# Fitting a nanobody to the helices and strands of an archaeal monooxygenase

The site on this archaeal antibiotic biosynthesis monooxygenase posed a mixed chemical problem. A binder had to cover hydrophobic side chains on a β-sheet, satisfy exposed backbone groups along a strand, and accommodate the polar and charged residues of the neighbouring helix and loop.

Target sequence: MTITLIATMSIREGMMEDAKKALKEGVPKVLANEPGLLEYSPHTVGGKGNENLIIFYEIYKDQEAQKIHGENQRKFDFMHTFGRYVDRNVPVDFKFCSKIL

Starting nanobody: QVQLVESGGGLVQAGGSLRLSCAVSGRTLNPLFMGWFRQAPGKEREFVATIIIDFDLDLYADSVKGRFTISRDTAKNMVFLQMNSLKIEDTALYYCAVAGYGGSGINFDESSYDYWGQGTQVTVSS

The two are predicted to dock like this:
Amino acid sequence: MTITLIATMSIREGMMEDAKKALKEGVPKVLANEPGLLEYSPHTVGGKGNENLIIFYEIYKDQEAQKIHGENQRKFDFMHTFGRYVDRNVPVDFKFCSKIL
Amino acid sequence: QVQLVESGGGLVQAGGSLRLSCAVSGRTLNPLFMGWFRQAPGKEREFVATIIIDFDLDLYADSVKGRFTISRDTAKNMVFLQMNSLKIEDTALYYCAVAGYGGSGINFDESSYDYWGQGTQVTVSS
Repeated sequence: MTITLIATMSIREGMMEDAKKALKEGVPKVLANEPGLLEYSPHTVGGKGNENLIIFYEIYKDQEAQKIHGENQRKFDFMHTFGRYVDRNVPVDFKFCSKIL
Repeated sequence: QVQLVESGGGLVQAGGSLRLSCAVSGRTLNPLFMGWFRQAPGKEREFVATIIIDFDLDLYADSVKGRFTISRDTAKNMVFLQMNSLKIEDTALYYCAVAGYGGSGINFDESSYDYWGQGTQVTVSS
């Protein structure tokens, strides 16, 4: 069955445009290389106080697809480039979700 | 069953280095993140470092930034903690922990980790 993950992270002050650029370049490459990754979409968050947040909405075909994704992250320079813009003083929040339908 | 076994602890002089290893044995859940926590005598267990597999992103407690480095070998189900410039205050029992499926929470919070090792002692002497 599919695996749904929602991850929320904070971008370093002043780095959101750089972070967006890295995501626009890298995310399509991840999707093209991972056919089992059905959804991999970063989002900005509306509302006051959320200016530095990015939420990733992710759907994996199965556990094997998720494993492949984790193994691949060591290979792609995209994640190291994007990682430079993440505020590493702020913990990342994770939600594992199950589809109701 | 999933077991986590830490190794590499010991006695070291202040300013020295140690490398901790954590091996995950048995059937492995695909970890979302893996981390290190520590507990000094008479204190609550505290966050040290975590690595998020999904993004290959490492994060640290303020007290260890610049001195400690977390890394992983996902193919061998291992996580490591390289500890440099050790201080007396780093003396603690160090635990490896893994978060798998079904949990939600923030990756600095020990309640977000499902599986724990028994710990390896690190003692820093002057």

All structures and binding changes described here came from a computational model, and none was observed experimentally. Numbering is sequential along each chain and follows no antibody scheme.

In the starting complex, the nanobody's CDR2 reached between the target's sheet and helix, while CDR3 ran along target residues P91 to F96. Each variant was built on the best design so far, called the template. Mutated positions are always the nanobody's, and their contact partners are the target's.

## F55→L/G103→H

F55 in CDR2 filled a pocket lined by A7, M9, Y40, F56 and M79, while G103 in CDR3 only grazed F96. The variant came out level with the template in the prediction and was set aside. Leucine kept just the M79 contact, and histidine stayed peripheral. The pocket apparently did not require an aromatic ring.

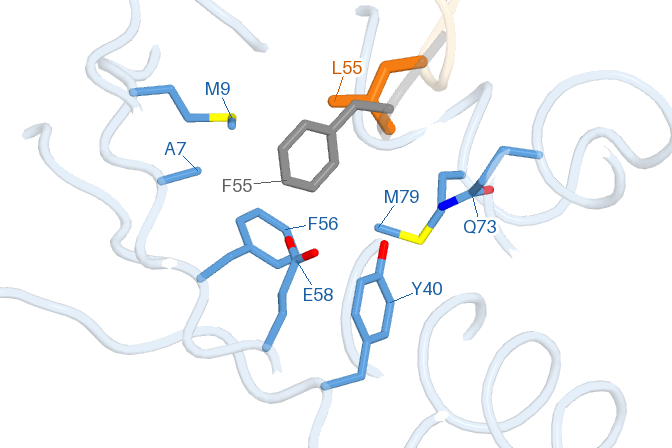
F55→L beside target A7, M9, Y40, F56 and M79, with the old side chain gray, the new one orange and target residues blue. The close-ups each come from a single predicted structure, whose polar contacts are dashed; a bond that most other predictions lack is treated as absent in the text.

## F55→Y/I106→R

The same pocket residue changed alongside CDR3's I106, which lay against P91 and D93. The modelled interaction was essentially unchanged, and the template stayed. Tyrosine touched M9 and M79 and hydrogen-bonded to E58, perhaps offsetting lost packing. Arginine kept isoleucine's partners but formed no salt bridge with D93.

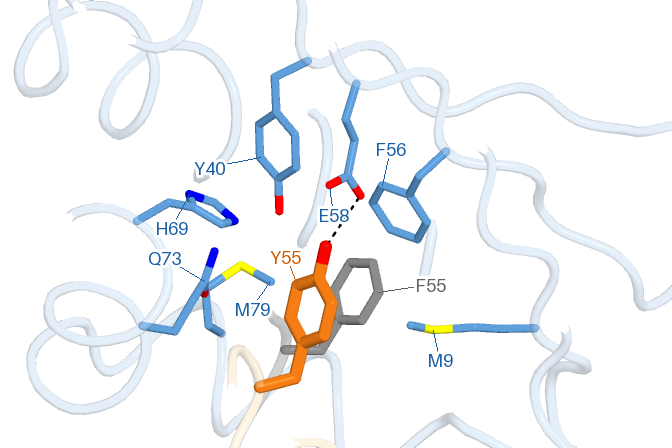
F55→Y among target M9, Y40, F56, E58 and M79.

## S104→N

S104 in CDR3 rested on K95 and hydrogen-bonded to the F96 backbone. This mutation was predicted to stabilize the complex, and the variant became the template. Asparagine kept both interactions, while nanobody D54, N107 and F108 gained packing on F94, P91 and N89, respectively. The longer polar side chain may have seated the loop better, though its own contacts did not explain the gain.

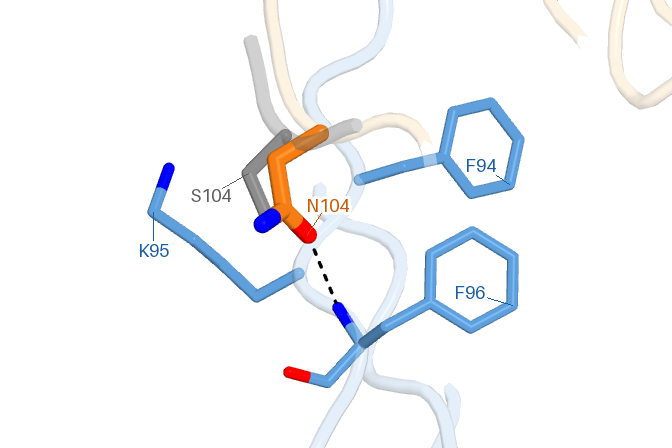
S104→N beside target F94, K95 and F96.

## D58→F/L59→I/G100→R/N107→L

In CDR2, D58 formed a salt bridge with R88, and L59 leaned on the same arginine. In CDR3, G100 brushed F96, while N107 packed on P91 and V92 and hydrogen-bonded to the V92 backbone. The variant fell far behind in the prediction. I59 still touched R88 and R100 found no steady partner, but F58 lost the salt bridge and L107 lost the hydrogen bonds. Either polar loss could have been costly.

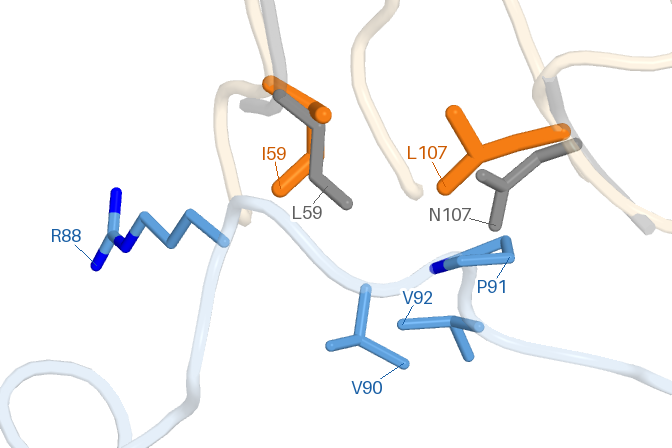
N107→L and L59→I near target R88, V90, P91 and V92.

## L57→E/G102→S/G103→I/N107→F

L57 in CDR2 covered V86, both glycines skimmed F96, and N107 held the V92 backbone. This combination underperformed badly in silico, with no reliable binding pose. A carboxylate against valine and a bulky ring at a backbone-bonding position were both plausible causes, but could not be separated.

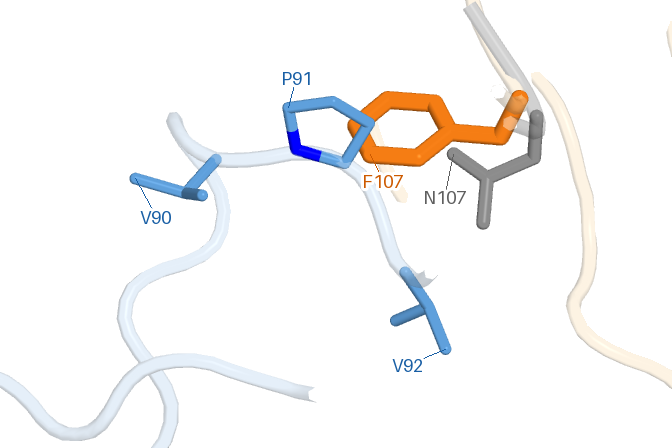
N107→F beside target V90, P91 and V92, with the variant overlaid on the earlier design's pose.

## D58→R/F108→Y

D58 paired with R88, and F108 in CDR3 lay across N89, V90 and P91. The modelled interaction became much weaker, and the nanobody could not be placed with confidence. Charge reversal would have set arginine against arginine, the likelier problem, although the added hydroxyl was not tested alone.

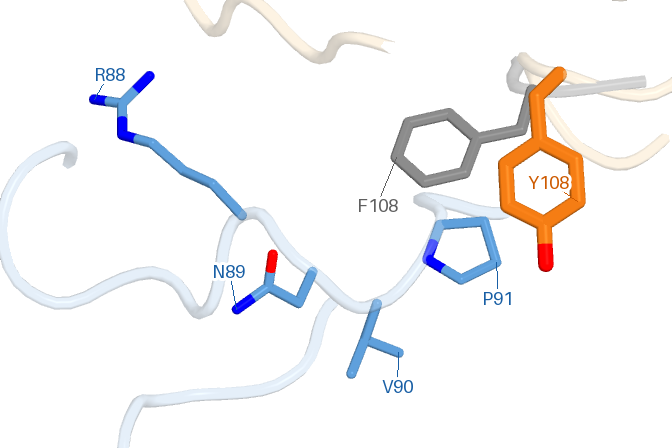
F108→Y near target R88, N89, V90 and P91.

## L32→P/D54→G

L32 in CDR1 packed against F94 and F96. D54 in CDR2 hydrogen-bonded to H69 and Q73 and touched F94, but sat near the like-charged E58. The variant came out behind in the prediction. Proline retained both aromatic partners, whereas glycine kept only a backbone bond to H69, and nanobody F55 lost contact with A7 and F94. Relieving the repulsion apparently did not make up for the other changes.

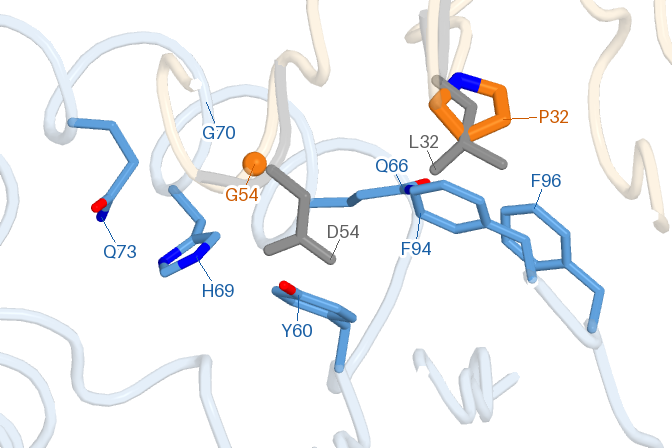
D54→G and L32→P near target H69, G70, Q73, F94 and F96.

## Y101→F/G105→A

In CDR3, Y101 contacted I3, Q63 and F96, while G105 made a backbone-to-backbone hydrogen bond with F94. The pair outperformed the template in silico and was carried forward. Alanine preserved that bond, and nanobody G103 gained a similar one with F96, although N104 lost its own. F101 only brushed F96 in this model. Alanine may have stiffened the loop for strand pairing, but neither mutation could be credited alone.

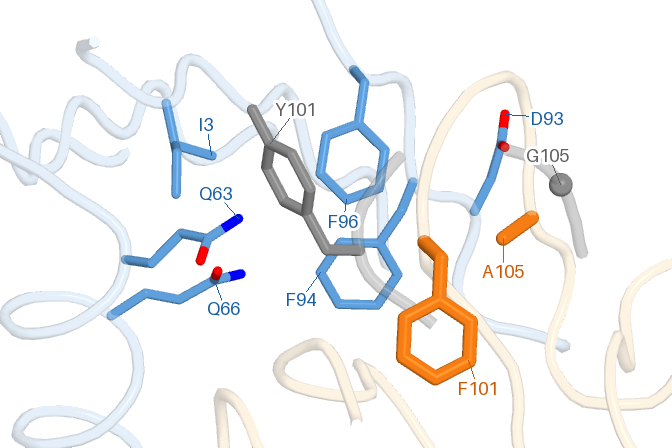
G105→A and Y101→F with target I3, Q63, Q66, D93, F94 and F96.

## P31→I/G103→E/I106→T/N107→S

P31 in CDR1 had no steady partner, and G103 paired with the F96 backbone. I106 and N107 both touched P91, with N107 also bonding to the V92 backbone. The modelled interaction got stronger, so all four mutations entered the template. T106 hydrogen-bonded to D93, and S107 engaged the V92 backbone through both main chain and side chain. I31 and E103 made only glancing contacts, while nanobody N30 and D54 gained bonds to Q66. Small hydroxyl side chains probably suited this polar strand edge, though their share of the gain was not isolated.

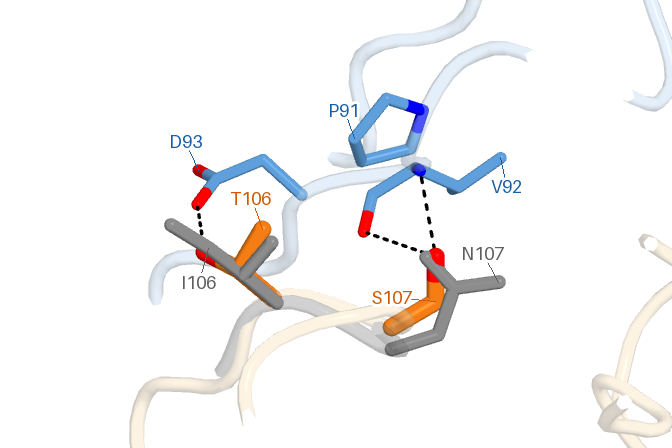
I106→T and N107→S along target P91, V92 and D93.

## I52→W/D54→G/S107→G/F108→W

I52 in CDR2 packed on V92 and F94, and D54 bonded to Q66, H69 and Q73. S107 held V92, and F108 covered N89 to P91. The mutations were predicted to destabilize the complex severely, and no dependable pose emerged. The tryptophans may have crowded the interface just as the glycines removed polar anchors.

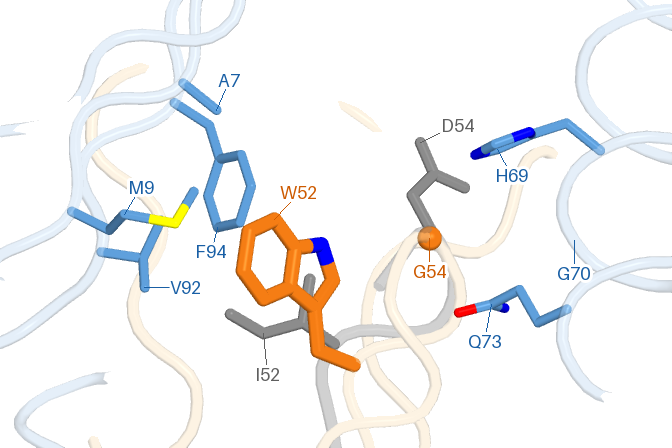
D54→G and I52→W near target H69, G70, Q73, V92 and F94.

## L32→V/I53→R/L59→A/N104→L

L32 touched F94, I53 in CDR2 sat on G70, and L59 spanned R88 and V92. N104 rested on K95 and again bonded to the F96 backbone. The variant finished well behind in the prediction. V32 reached both F94 and F96, and R53 gained a salt bridge with E58, but A59 scarcely reached R88. L104 packed on D93 and K95 without the hydrogen bond, and nanobody N30 lost its bonds to the helix. Those losses seemingly outweighed the new ion pair.

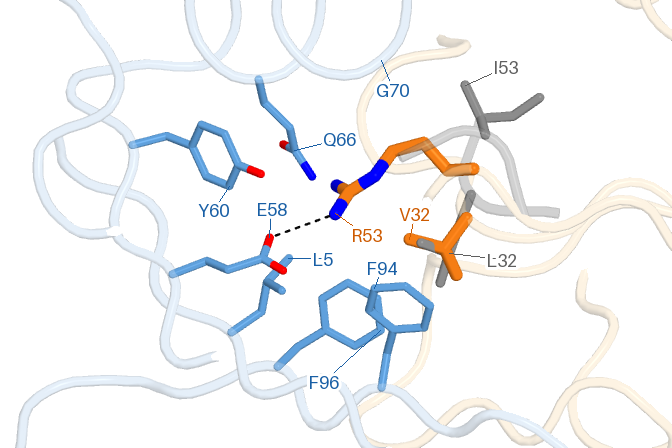
I53→R and L32→V near target E58, G70, F94 and F96.

## N30→G/F108→S

N30 in CDR1 bonded to Q66 and the Q63 backbone and leaned on K67, while F108 covered N89 to P91. The prediction barely moved, and the template was retained. G30 only skimmed the helix, and S108 kept P91 alone. Both original side chains therefore looked dispensable, although new bonds from nanobody D54 to the target's Y60 and H69 may have compensated.

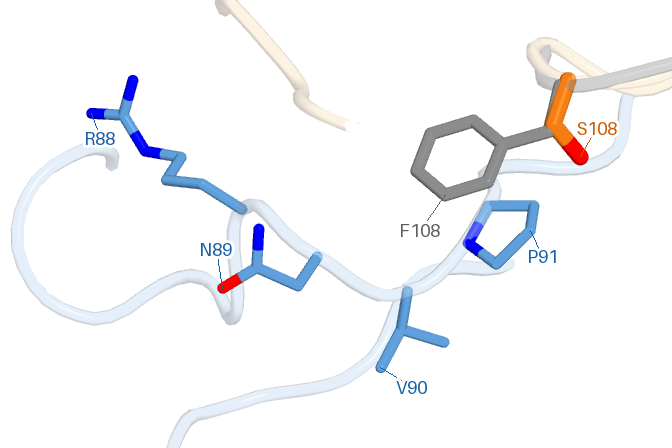
F108→S beside target R88, N89, V90 and P91.

## L32→G

L32 packed against the ring of F94. Removing this one side chain made the modelled interaction far weaker. Glycine hardly reached F94, nanobody N30 lost its bonds to Q63 and Q66, and I53 left G70. Leucine probably both covered the aromatic patch and steadied the neighbouring loops.

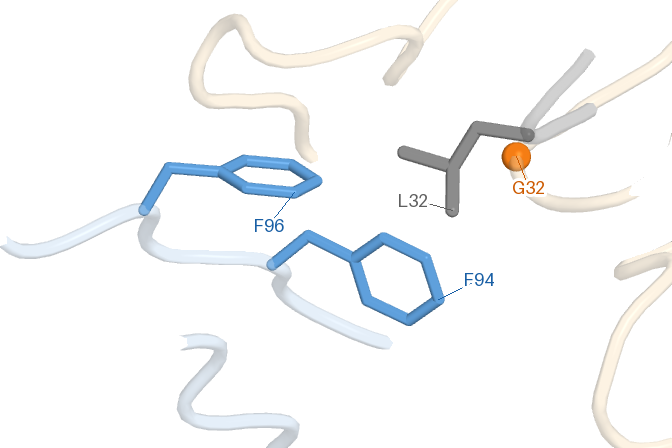
L32→G facing target F94 and F96.

## N104→V

N104 supplied packing on K95 and a hydrogen bond to the F96 backbone. Valine underperformed by a wide margin in silico. It made neither interaction and merely grazed F94 and F96. Serine and asparagine could both make this hydrogen bond, whereas valine and leucine could not, which suggested that the position needed a polar side chain.

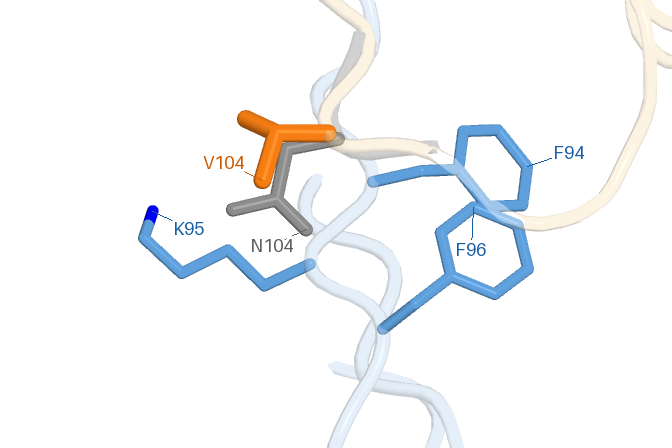
N104→V beside target F94, K95 and F96.

## E103→R

E103 lay at the margin of the interface, just brushing F96. Reversing its charge left the predicted binding about the same, and glutamate stayed. Arginine was equally peripheral, so charge seemed to matter little here.

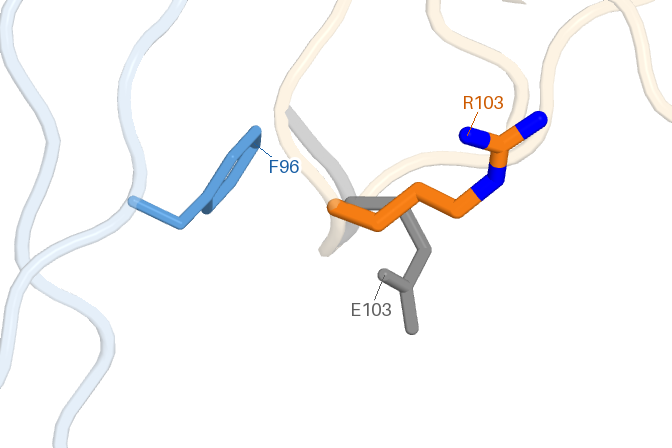
E103→R near target F96.

## N30→R/G102→D

N30 contacted Q63, Q66 and K67 on the helix, and G102 lay lightly against F96. The pair was predicted to destabilize the complex strongly. R30 kept only the K67 contact, placing like charges together, and D102 had no steady partner. Since glycine had been tolerated at 30, lost hydrogen bonds alone were an unlikely explanation. Bulk, charge or a distorted CDR3 may have contributed.

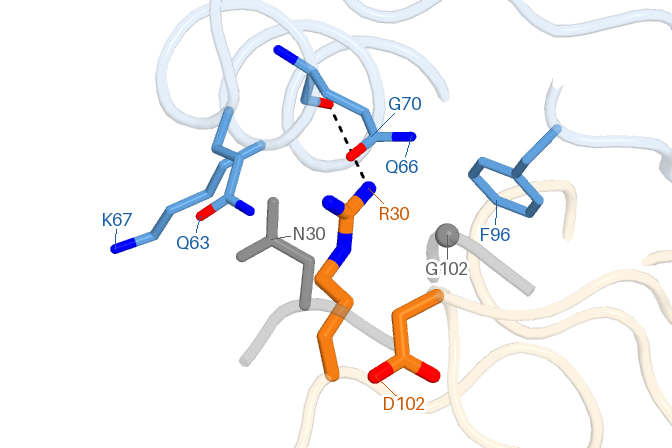
N30→R and G102→D near target Q63, Q66, K67 and F96.

## N30→L/S107→I

N30 hydrogen-bonded to the helix, and S107 to the V92 backbone. With both made hydrophobic, the variant trailed far behind in the prediction. L30 barely reached Q66, and I107 only grazed P91 and V92, losing even the main-chain bond. This echoed leucine at 107 and suggested that bulky nonpolar groups disrupted strand pairing, although L30 may have shared the blame.

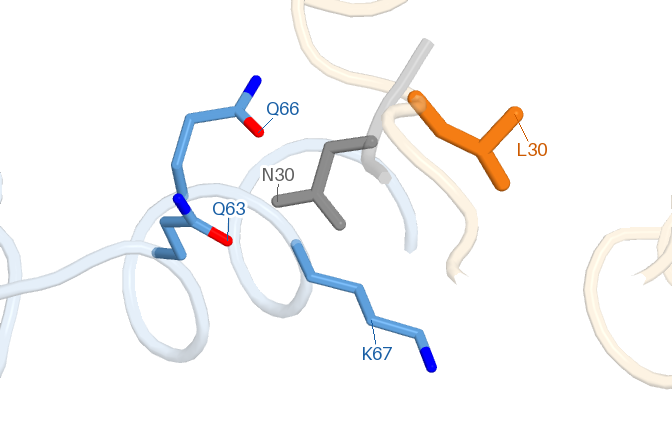
N30→L beside target Q63, Q66 and K67.

## L57→K/L59→I

L57 packed on V86 and R88, and L59 on R88 and V92. The modelled interaction weakened sharply, leaving no trustworthy pose. Lysine would have brought positive charge to a hydrophobic contact beside R88. Glutamate at 57 had also accompanied a lost pose, hinting that either charge was unwelcome, but I59 was likewise seen only in poorly performing variants.

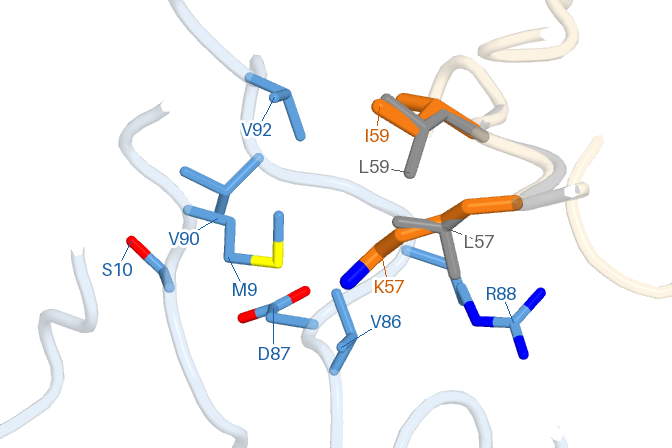
L59→I and L57→K near target V86, R88 and V92, with the variant overlaid on the earlier design's pose.

## The final design and what the site favors

The best design carried P31→I/Y101→F/G103→E/S104→N/G105→A/I106→T/N107→S. It came out far ahead of the starting nanobody in the prediction, with a confidently modelled interface in which F101 packed on the target's I3, L5, Y60, Q66 and F96.

Final nanobody: QVQLVESGGGLVQAGGSLRLSCAVSGRTLNILFMGWFRQAPGKEREFVATIIIDFDLDLYADSVKGRFTISRDTAKNMVFLQMNSLKIEDTALYYCAVAGFGENATSFDESSYDYWGQGTQVTVSS

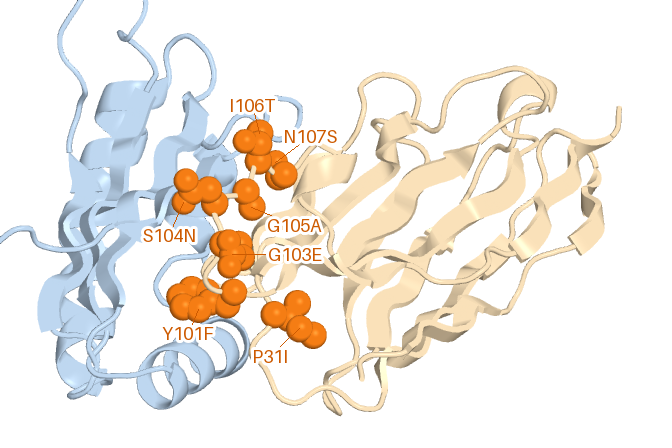
The final complex, with the target pale blue, the nanobody pale orange and side chains that differ from the start as orange spheres.

The predictions favored a CDR3 that paired with the target's V92 to F96 strand, using alanine at nanobody position 105 and compact polar side chains at 104, 106 and 107. They also favored hydrophobic cover for the target's F94, especially from L32, with I52 and F101 packing nearby. Around the target's R88, the preferred arrangement was aspartate at 58 flanked by leucines at 57 and 59, while D54 bonded to the helix. Single mutations supported the roles of 32 and 104, and the rest was inferred from combinations and contacts.

There was more latitude at nanobody positions 55 and 103, and small residues were tolerated at 30 and 108. The predictions argued most clearly against removing the side chain at 32 or making 104 hydrophobic. More tentatively, they discouraged bulky nonpolar groups at 107, large residues at 30, charge at 57 and a positive residue facing the target's R88.